Shaping an antibody Fv against competence protein ComFB

A phenylalanine sits on a helix of ComFB, a competence protein from Gammaproteobacteria, its nonpolar ring set in a stretch rich in aspartate and glutamate. The binder considered here is an antibody Fv with chains VH and VL, each numbered sequentially. All structures and outcomes below come from computed predictions of the interface, and none from measurement.

Target sequence: MNFENIHNYYEKLVFERLQDEVAEKQGITDEDLLEDVACVALNRLPTRYVRYDVDTAFFMSDEERQHMEIQVAAAVDAALEYVQQNGLLHEAG

Starting design: VH: DVKLVESGGGLVKLGGSLKLSCAASGFTLSVYYMSWVRQTPEKRLELVATINDDGSSAYHPDTMKGRFTISRDNAKNTLYLQMSSLKSEDTALYYCARIKLLEGGPMNYWGQGTTLTVSS VL: DVVMTQTPLSLPVSLGDPASISCRSSQSLVDSNGNASLHWYLQKPGQSPKLLIYKVSNRYSGVPDKFSGSGSGTDFTLKISRVEAEDQGVYFCSQRLGGHYTFGGGTKLEIK

Computed backbone of the complex, before any changes:
């Protein structure tokens, strides 16, 4: 059995937002910081498990897609602020 | 700086095969869904294929199915389009494009394109 | 597939005048919140397309505020408040409903 093709779809959205809105737009490129922010954000989001499938990603309803986008933006922005104020997660524990 | 550079275009006979490449730089390719879009001599834009971030899933419009295969090598930061059974209507300028999955899925970066000409 | 119809196909405009480009979809593009994945691209002569407007009315980074997008349902409009020489090119609308991108046929804007 191989479960490597099952992922939380929120990971794809979080990673894209971190690259676009945090790394590229804000110039924040510290990988330890970005990974901590991703971890904090993902732990504050619900789960949406998918098999890696373009059909699933593309044929998701517009309503669900928009809901996920709103949640991702809020979670990533809050996570960035949290990590910047409180330091890296691995140092805290 | 985000940069996409297509290559591998050329003159090919009807029924022939050709593989296009798209070299990505200035960003981590493995984060993004990617697509190939072609521009016909009439200047119309048509989707050729879309691929997810790790290459495990792809979409091809019905007119492309079985003839064109999108793939990626994230270790080389490179996107590919394998084309076979080429027809005259496949003559076009082929772009690779980066998809912003958020914000409604726009193609926010395009390469310069590589030209495929299919001759009889 | 969702068919995107642009009008006009050719748009000659005097320098400094406003311009308006229409894009109509064969089915509604609007989600339950009134948003649509309707995007506009500009292809200047000899260049690749560049994203201009996303999700109907949002200007992409670096796009001047003379460009504005509007519409809902099946009818969408791109407006240019004051046309300049650098605005010449072909404008394309696009949509992504159901994951399958389709594009309008383009509108060529030229200074007459």
């Amino acid at each position: 059995m191989n479960f490597e093709n099952i992922h939380n779809y929120y990971e794809k959205l979080v990673f894209e937002r971190l690259q676009d809105e945090v790394a590229e737009k804000q110039g924040i490129t510290d990988e330890d910081l970005l990974e901590d922010v991703a971890c904090v954000a993902l732990n504050r989001l619900p789960t949406r498990y998918v098999r890696y499938d373009v059909d699933t990603a593309f044929f998701m309803s517009d309503e669900e897609r928009q809901h996920m986008e709103i949640q991702v933006a809020a979670a990533v922005d809050a996570a960035l602020e949290y990590v910047q104020q409180n330091g890296l997660l691995h140092e805290a524990g | 700086d985000v940069k996409l550079v297509e290559s591998g275009g050329g003159l090919v006979k009807l029924g022939g095969s050709l593989k296009l490449s798209c070299a990505a730089s200035g960003f981590t390719l493995s984060v993004y869904y990617m697509s190939w879009v072609r521009q016909t001599p009439e200047k119309r834009l048509e989707l050729v294929a879309t691929i997810n971030d790790d290459g495990s899933s792809a979409y091809h419009p019905d007119t492309m199915k079985g003839r064109f295969t999108i793939s990626r090598d994230n270790a080389k930061n490179t996107l590919y389009l394998q084309m076979s059974s080429l027809k005259s209507e496949d003559t076009a300028l082929y772009y690779c494009a980066r998809i912003k999955l958020l914000e409604g899925g726009p193609m926010n970066y395009w390469g310069q394109g590589t030209t495929l000409t299919v001759s009889s | 597939d969702v068919v995107m119809t642009q009008t006009p196909l050719s748009l000659p405009v005097s320098l400094g005048d406003p311009a308006s480009i229409s894009c109509r979809s064969s089915q509604s593009l609007v989600d339950s919140n009134g948003n649509a994945s309707l995007h506009w691209y500009l292809q200047k002569p000899g260049q690749s397309p560049k994203l201009l407007i996303y999700k109907v009315s949002n200007r992409y980074s670096g796009v001047p505020d003379k460009f504005s997008g509007s519409g809902s349902g099946t009818d969408f409009t791109l407006k240019i408040s004051r046309v300049e020489a650098e605005d010449q090119g072909v404008y394309f609308c696009s949509q992504r409903l159901g994951g399958h991108y389709t594009f309008g046929g383009g509108t060529k804007l030229e200074i007459k």

Each trial makes one or more replacements in the baseline, the best design so far.

1. Here VH E103L lowers predicted binding. The replacement exchanges a carboxylate in CDR-H3 for a nonpolar side chain, which might seem sensible against an acidic target. However, neither the starting design nor the variant can be placed reliably on ComFB, so no contact explains the loss. The starting design remains the baseline.

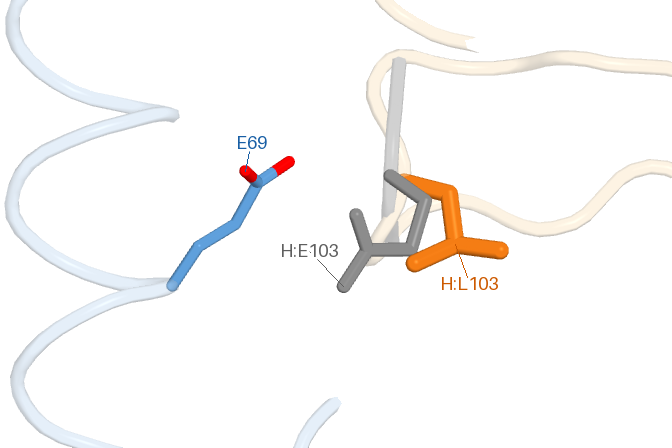
VH E103L is shown near target E69, with the old side chain gray, the new one orange and the target blue. The close-ups each come from a single predicted structure, whose polar contacts are dashed; a bond that most other predictions lack is treated as absent in the text.

2. The predicted outcome of VH Y33F, VH L102G and VL G99D for engagement of the target is a loss. CDR-H1 gives up a hydroxyl, CDR-H3 loses a hydrophobic side chain, and CDR-L3 trades a flexible glycine for an acid. The binding geometry is uncertain both before and after, leaving the cause open. The set is dropped.

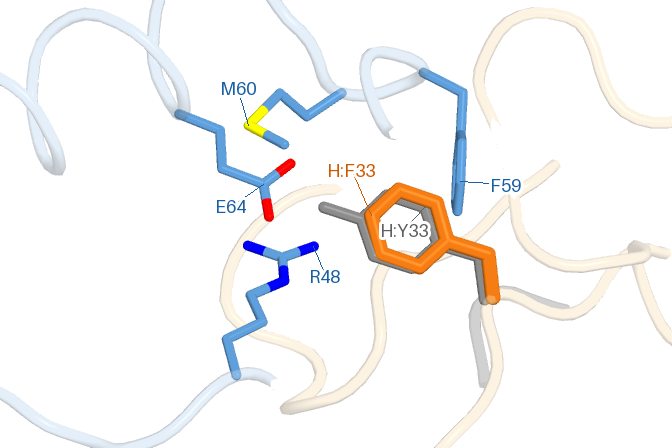
VH Y33F is shown with target R48, F59, M60 and E64, the old binder superimposed on the new pose.

3. Should VH Y32G, I51G and K100I be adopted, the target is expected to be held more weakly. The glycines strip side chains from CDR-H1 and CDR-H2, and the isoleucine removes a positive charge from CDR-H3. Looser loops or poorer charge matching could be responsible, but there is no dependable structure to check either idea against. The baseline is unchanged.

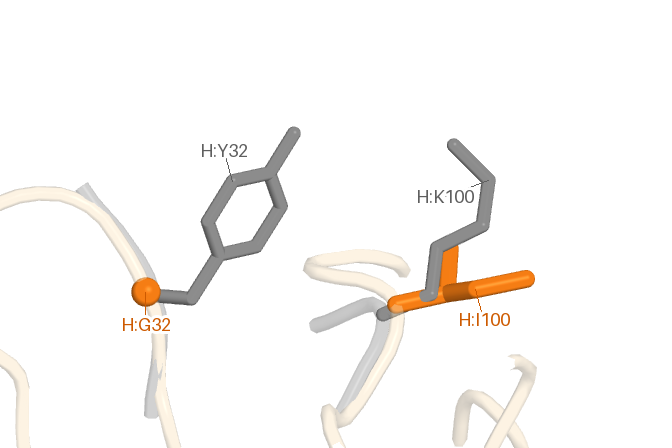
VH Y32G and K100I are shown with the old binder superimposed on the new pose and no target residue near enough to draw.

4. For VH L29F with VL N33S and R96L, the prediction is improved binding. A well-defined complex now emerges, in which VL L96 of CDR-L3 rests against target F58. VL S33 in CDR-L1 only grazes target E63, and VH F29 in CDR-H1 makes no consistent contact. Leucine is plausibly a better neighbor for this phenyl ring than charged arginine, although the gain cannot be assigned to any one replacement. All three enter the baseline.

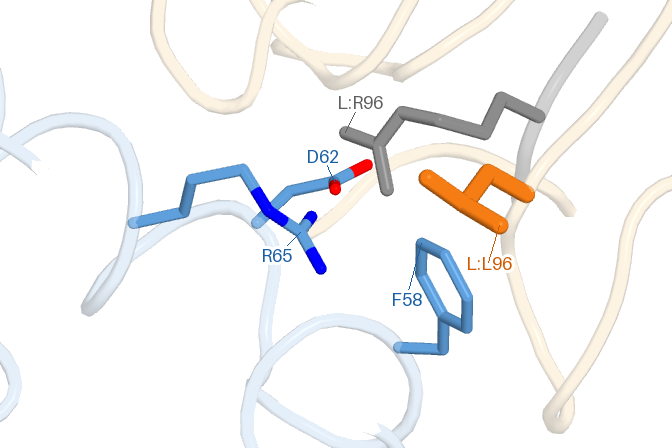
VL R96L is shown with target F58, D62 and R65.

5. As a variant of the baseline, VH Y32F with K100R is predicted to be a far weaker binder. In the baseline, VH Y32 of CDR-H1 lies against target Q19 and D20 and hydrogen-bonds to D20. VH K100 of CDR-H3 lies along target E16 and forms salt bridges with E16 and D20. The variant has no reliable placement. Phenylalanine offers the acids no polar group, and arginine keeps the charge but alters its shape and reach, so either may disturb this patch. Neither is kept.

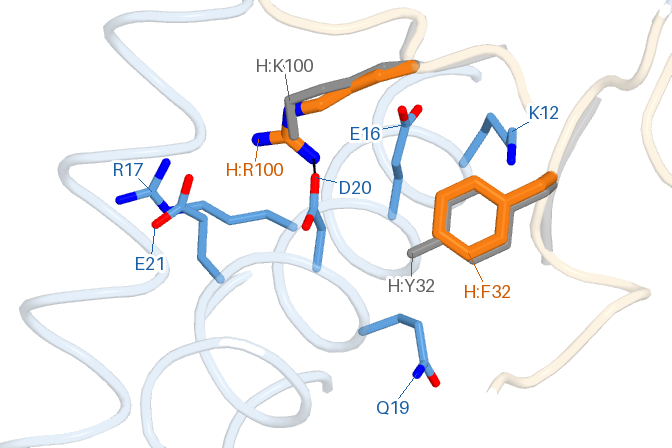
VH Y32F and K100R are shown with target residues including E16, Q19, D20 and E21.

6. Put simply, VH Y33I with T50Y makes the modelled binder stick far less tightly. VH Y33 in CDR-H1 normally contacts target D53 and V54, while VH T50 in CDR-H2 fits against target V54 and F58. Isoleucine lacks the broad ring of tyrosine, and a tyrosine in place of the small threonine may crowd the nonpolar patch. These remain inferences, since the variant settles into no clear pose. The pair is discarded.

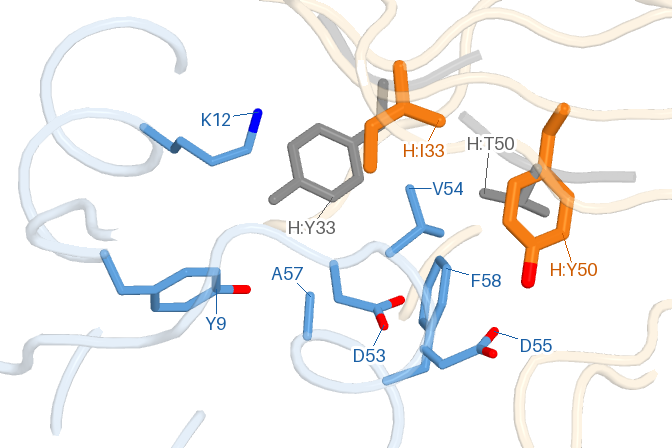
VH Y33I and T50Y are shown with target residues including K12, D53, V54 and F58.

7. Here VH D53W with VL D31K and K55Y sharply lowers predicted binding. In the baseline, VH D53 of CDR-H2 forms a salt bridge with target K12, despite lying near the target's own D53. VL D31 of CDR-L1 contacts target D62 and E63, with a hydrogen bond to the E63 backbone, and VL K55 of CDR-L2 pairs with target E69. The variant cannot be positioned with confidence. Losing matched charges may cost more than a new lysine beside acids can repay, and the baseline stands.

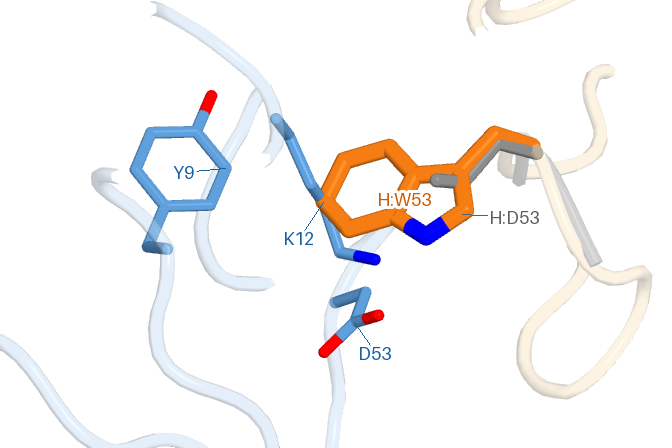
VH D53W is shown with target Y9, K12 and D53, the variant superimposed on the earlier pose.

8. The computed outcome of VH Y32K and M107F for engagement of the target is an improvement. Where VH Y32 contacts target Q19 and hydrogen-bonds to D20, the lysine forms salt bridges with target E16 and D20. VH position 107 in CDR-H3 has no persistent target contact in either form. Nearby, VH K100 gains a salt bridge to target E21, VH L101 meets target E16, and VH T28 adds a backbone hydrogen bond to target Q19, while VH G104 loses one to target E69. A positive charge appears to suit the acidic helix, though VH F107 may contribute indirectly. Both replacements are carried forward.

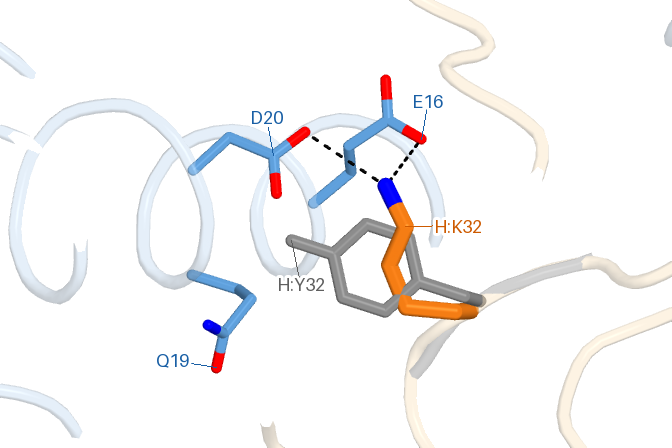
VH Y32K is shown with target E16, Q19 and D20.

9. Should VH D53E and L102P be adopted, the target is predicted to be held far more weakly. VH L102 of CDR-H3 nestles among target L13, E16, R17 and E69 and makes a backbone hydrogen bond to E16. Proline has no amide hydrogen to donate and restricts the loop, so it probably disrupts this arrangement. The longer glutamate at VH 53 could also misalign the salt bridge to target K12. The variant yields no trustworthy complex and is set aside.

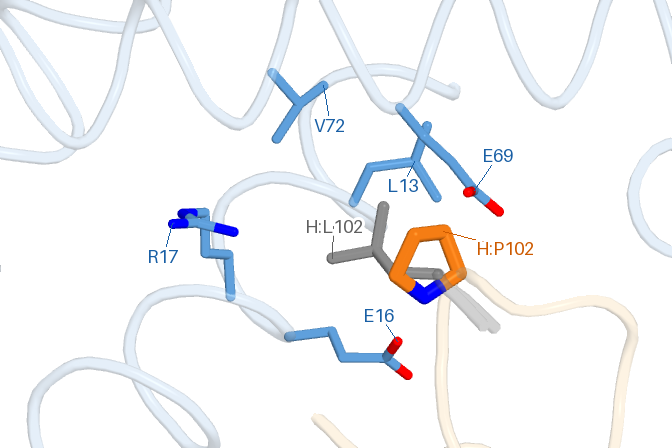
VH L102P is shown with target L13, E16, R17, E69 and V72, the variant superimposed on the earlier pose.

10. For VH G104L with VL D31M and L96Y, the prediction is severely impaired binding. In the baseline, VH G104 of CDR-H3 brushes target R65 and E69, VL D31 sits near the like-charged target E63, and VL L96 contacts target F58. Methionine should relieve the repulsion, but the bulkier leucine and tyrosine may not fit. The variant's pose is too uncertain to confirm a clash, and none of the three is retained.

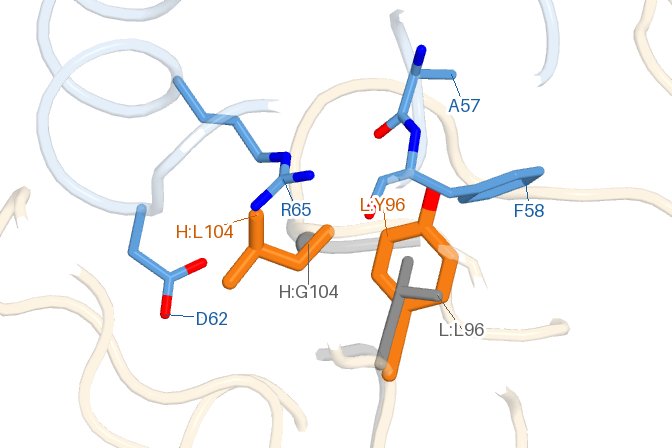
VL L96Y and VH G104L are shown with target A57, F58, D62 and R65, the variant superimposed on the earlier pose.

11. As a variant of the baseline, VH I99F is predicted to be a far stronger binder. The isoleucine in CDR-H3 scarcely reaches target E16, whereas the phenylalanine lies against target F58. The interface adjusts around it: VH K32, N52 and L101 gain packing with target Q19, V54 and K12, respectively, and VL D31 is relieved of its repulsion with target E63. VH Y33 loses packing with target D53, and VH S57 loses a hydrogen bond to the backbone of target V54. This lone replacement earns the credit, probably because its ring helps enclose target F58. It joins the baseline.

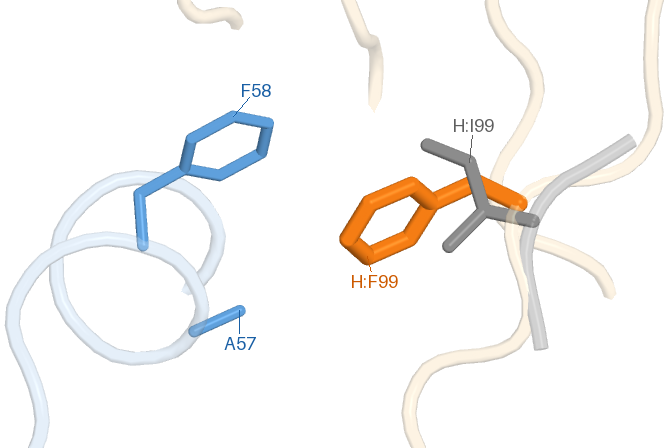
VH I99F is shown with target A57 and F58.

12. Put simply, VL N35Y leaves the modelled binder sticking about as before. Both residues at this CDR-L1 position hydrogen-bond to target Q66, and the tyrosine also leans against it. VL L96 gains contact with target R65, and the charge of VL D31 no longer lies close to target D62. These apparently helpful changes bring no clear benefit, for reasons the contacts do not reveal. The baseline keeps asparagine.

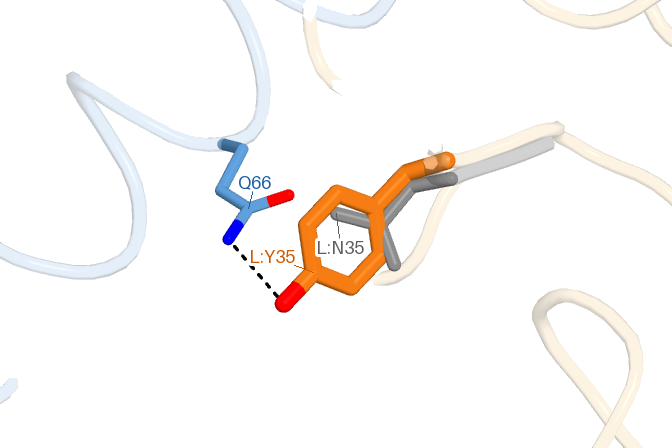
VL N35Y is shown with target Q66.

13. Here VL L29F with S61R keeps predicted binding roughly steady. VL position 29 in CDR-L1 only skims target D62 with either side chain. In CDR-L2, arginine makes fuller contact with target K25 than serine does, though both partners are then positive. VL N35 gains packing with target Q66 and VL D31 escapes its repulsion with target D62, but VL D31 and S32 lose hydrogen bonds to target E63. Gains and losses may cancel, and the pair is not adopted.

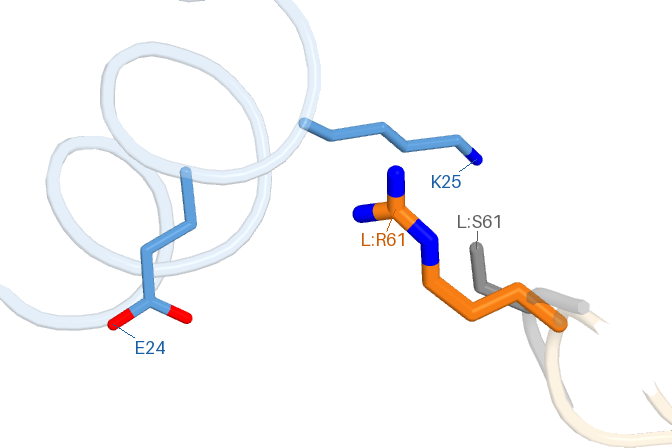
VL S61R is shown with target E24 and K25.

14. The predicted outcome of VH A58G and Y59N for engagement of the target is essentially no change. In CDR-H2, VH position 58 stays in marginal contact with target V54. VH Y59 covers target V54 and F58, while asparagine keeps V54 and trades F58 for a hydrogen bond to target D55. VH Y33 exchanges its hydrogen bond to target D53 for packing, and VH S57 regains its bond to the target V54 backbone. VH N52 loses packing with target V54, and VH S56 its bond to target H7. This edge seems to tolerate alternative arrangements, and the baseline stays.

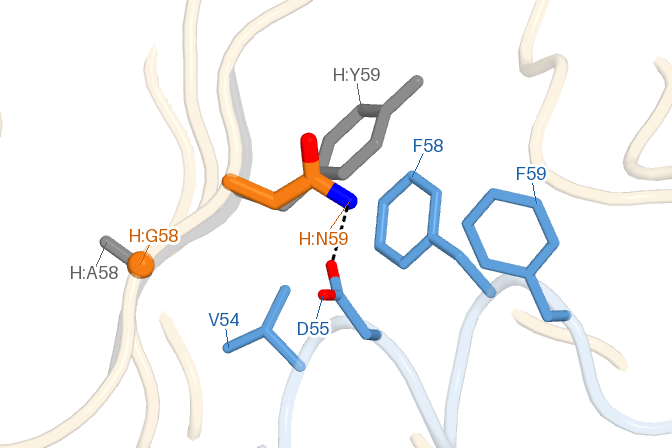
VH A58G and Y59N are shown with target V54, D55, F58 and F59.

15. Should VH N108E be adopted, the target is expected to be held about equally tightly. The CDR-H3 asparagine hardly meets target D20, and glutamate puts a like charge beside it. Meanwhile VH K32 gains packing with target D20, and VH E103 swaps one acidic neighbor, target E21, for another, E69. The added repulsion may be too peripheral to matter much. The replacement is not carried forward.

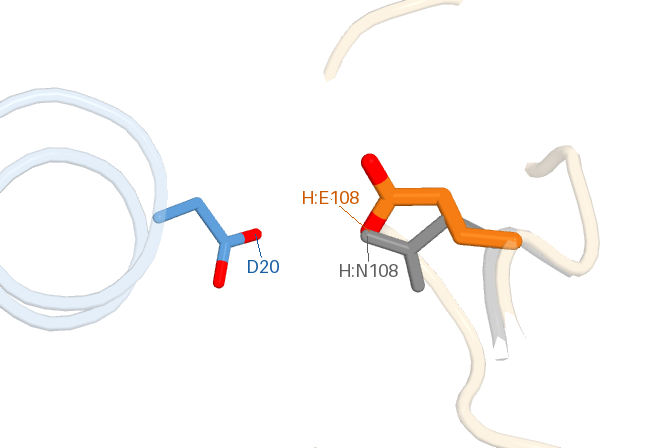
VH N108E is shown with target D20.

The best design is the one from trial 11, carrying VH L29F, Y32K, I99F and M107F with VL N33S and R96L. Its interface is modelled with confidence, and its predicted binding is far better than that of the starting design.

Final design: VH: DVKLVESGGGLVKLGGSLKLSCAASGFTFSVKYMSWVRQTPEKRLELVATINDDGSSAYHPDTMKGRFTISRDNAKNTLYLQMSSLKSEDTALYYCARFKLLEGGPFNYWGQGTTLTVSS VL: DVVMTQTPLSLPVSLGDPASISCRSSQSLVDSSGNASLHWYLQKPGQSPKLLIYKVSNRYSGVPDKFSGSGSGTDFTLKISRVEAEDQGVYFCSQLLGGHYTFGGGTKLEIK

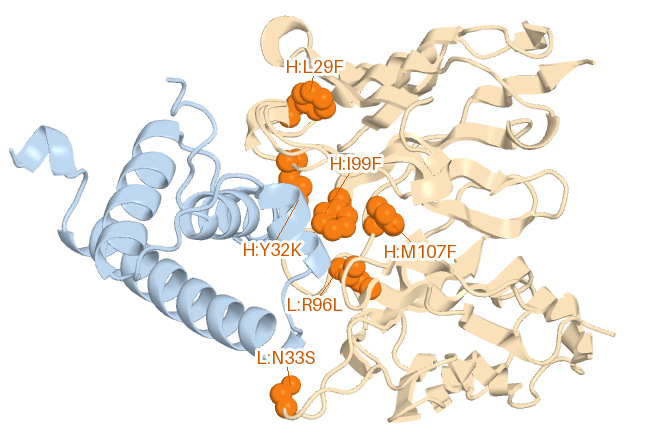
The whole final complex is shown with the target pale blue, the binder pale orange and the side chains that differ from the start as orange spheres.

The predictions favor, above all, a nonpolar enclosure for target F58. Phenylalanine at VH 99 has the clearest support, and VL L96 and Y101 with VH L47, T50 and Y59 complete the surroundings, although the ring at VH 59 appears dispensable. They also favor positive side chains facing target E16, D20, E21 and E24, supplied by VH K32, R98 and K100. Beside these, leucines at VH 101 and 102 cover target L13 and make backbone hydrogen bonds to target E16. VH Y33 lies against target K12 and V54, and complementary charges pair VH D53 with target K12 and VL K55 with target E69.

The predictions disfavor sets that add bulk at VH 50, VH 104 or VL 96, put proline at VH 102, remove matched charges, or combine phenylalanine at VH 32 with arginine at VH 100. Each warning rests on replacements tested together. Extra packing with target Q66 or K25 brings little computed benefit, so the favored binder concentrates on fitting nonpolar side chains around target F58 and placing positive charges along the acidic helix.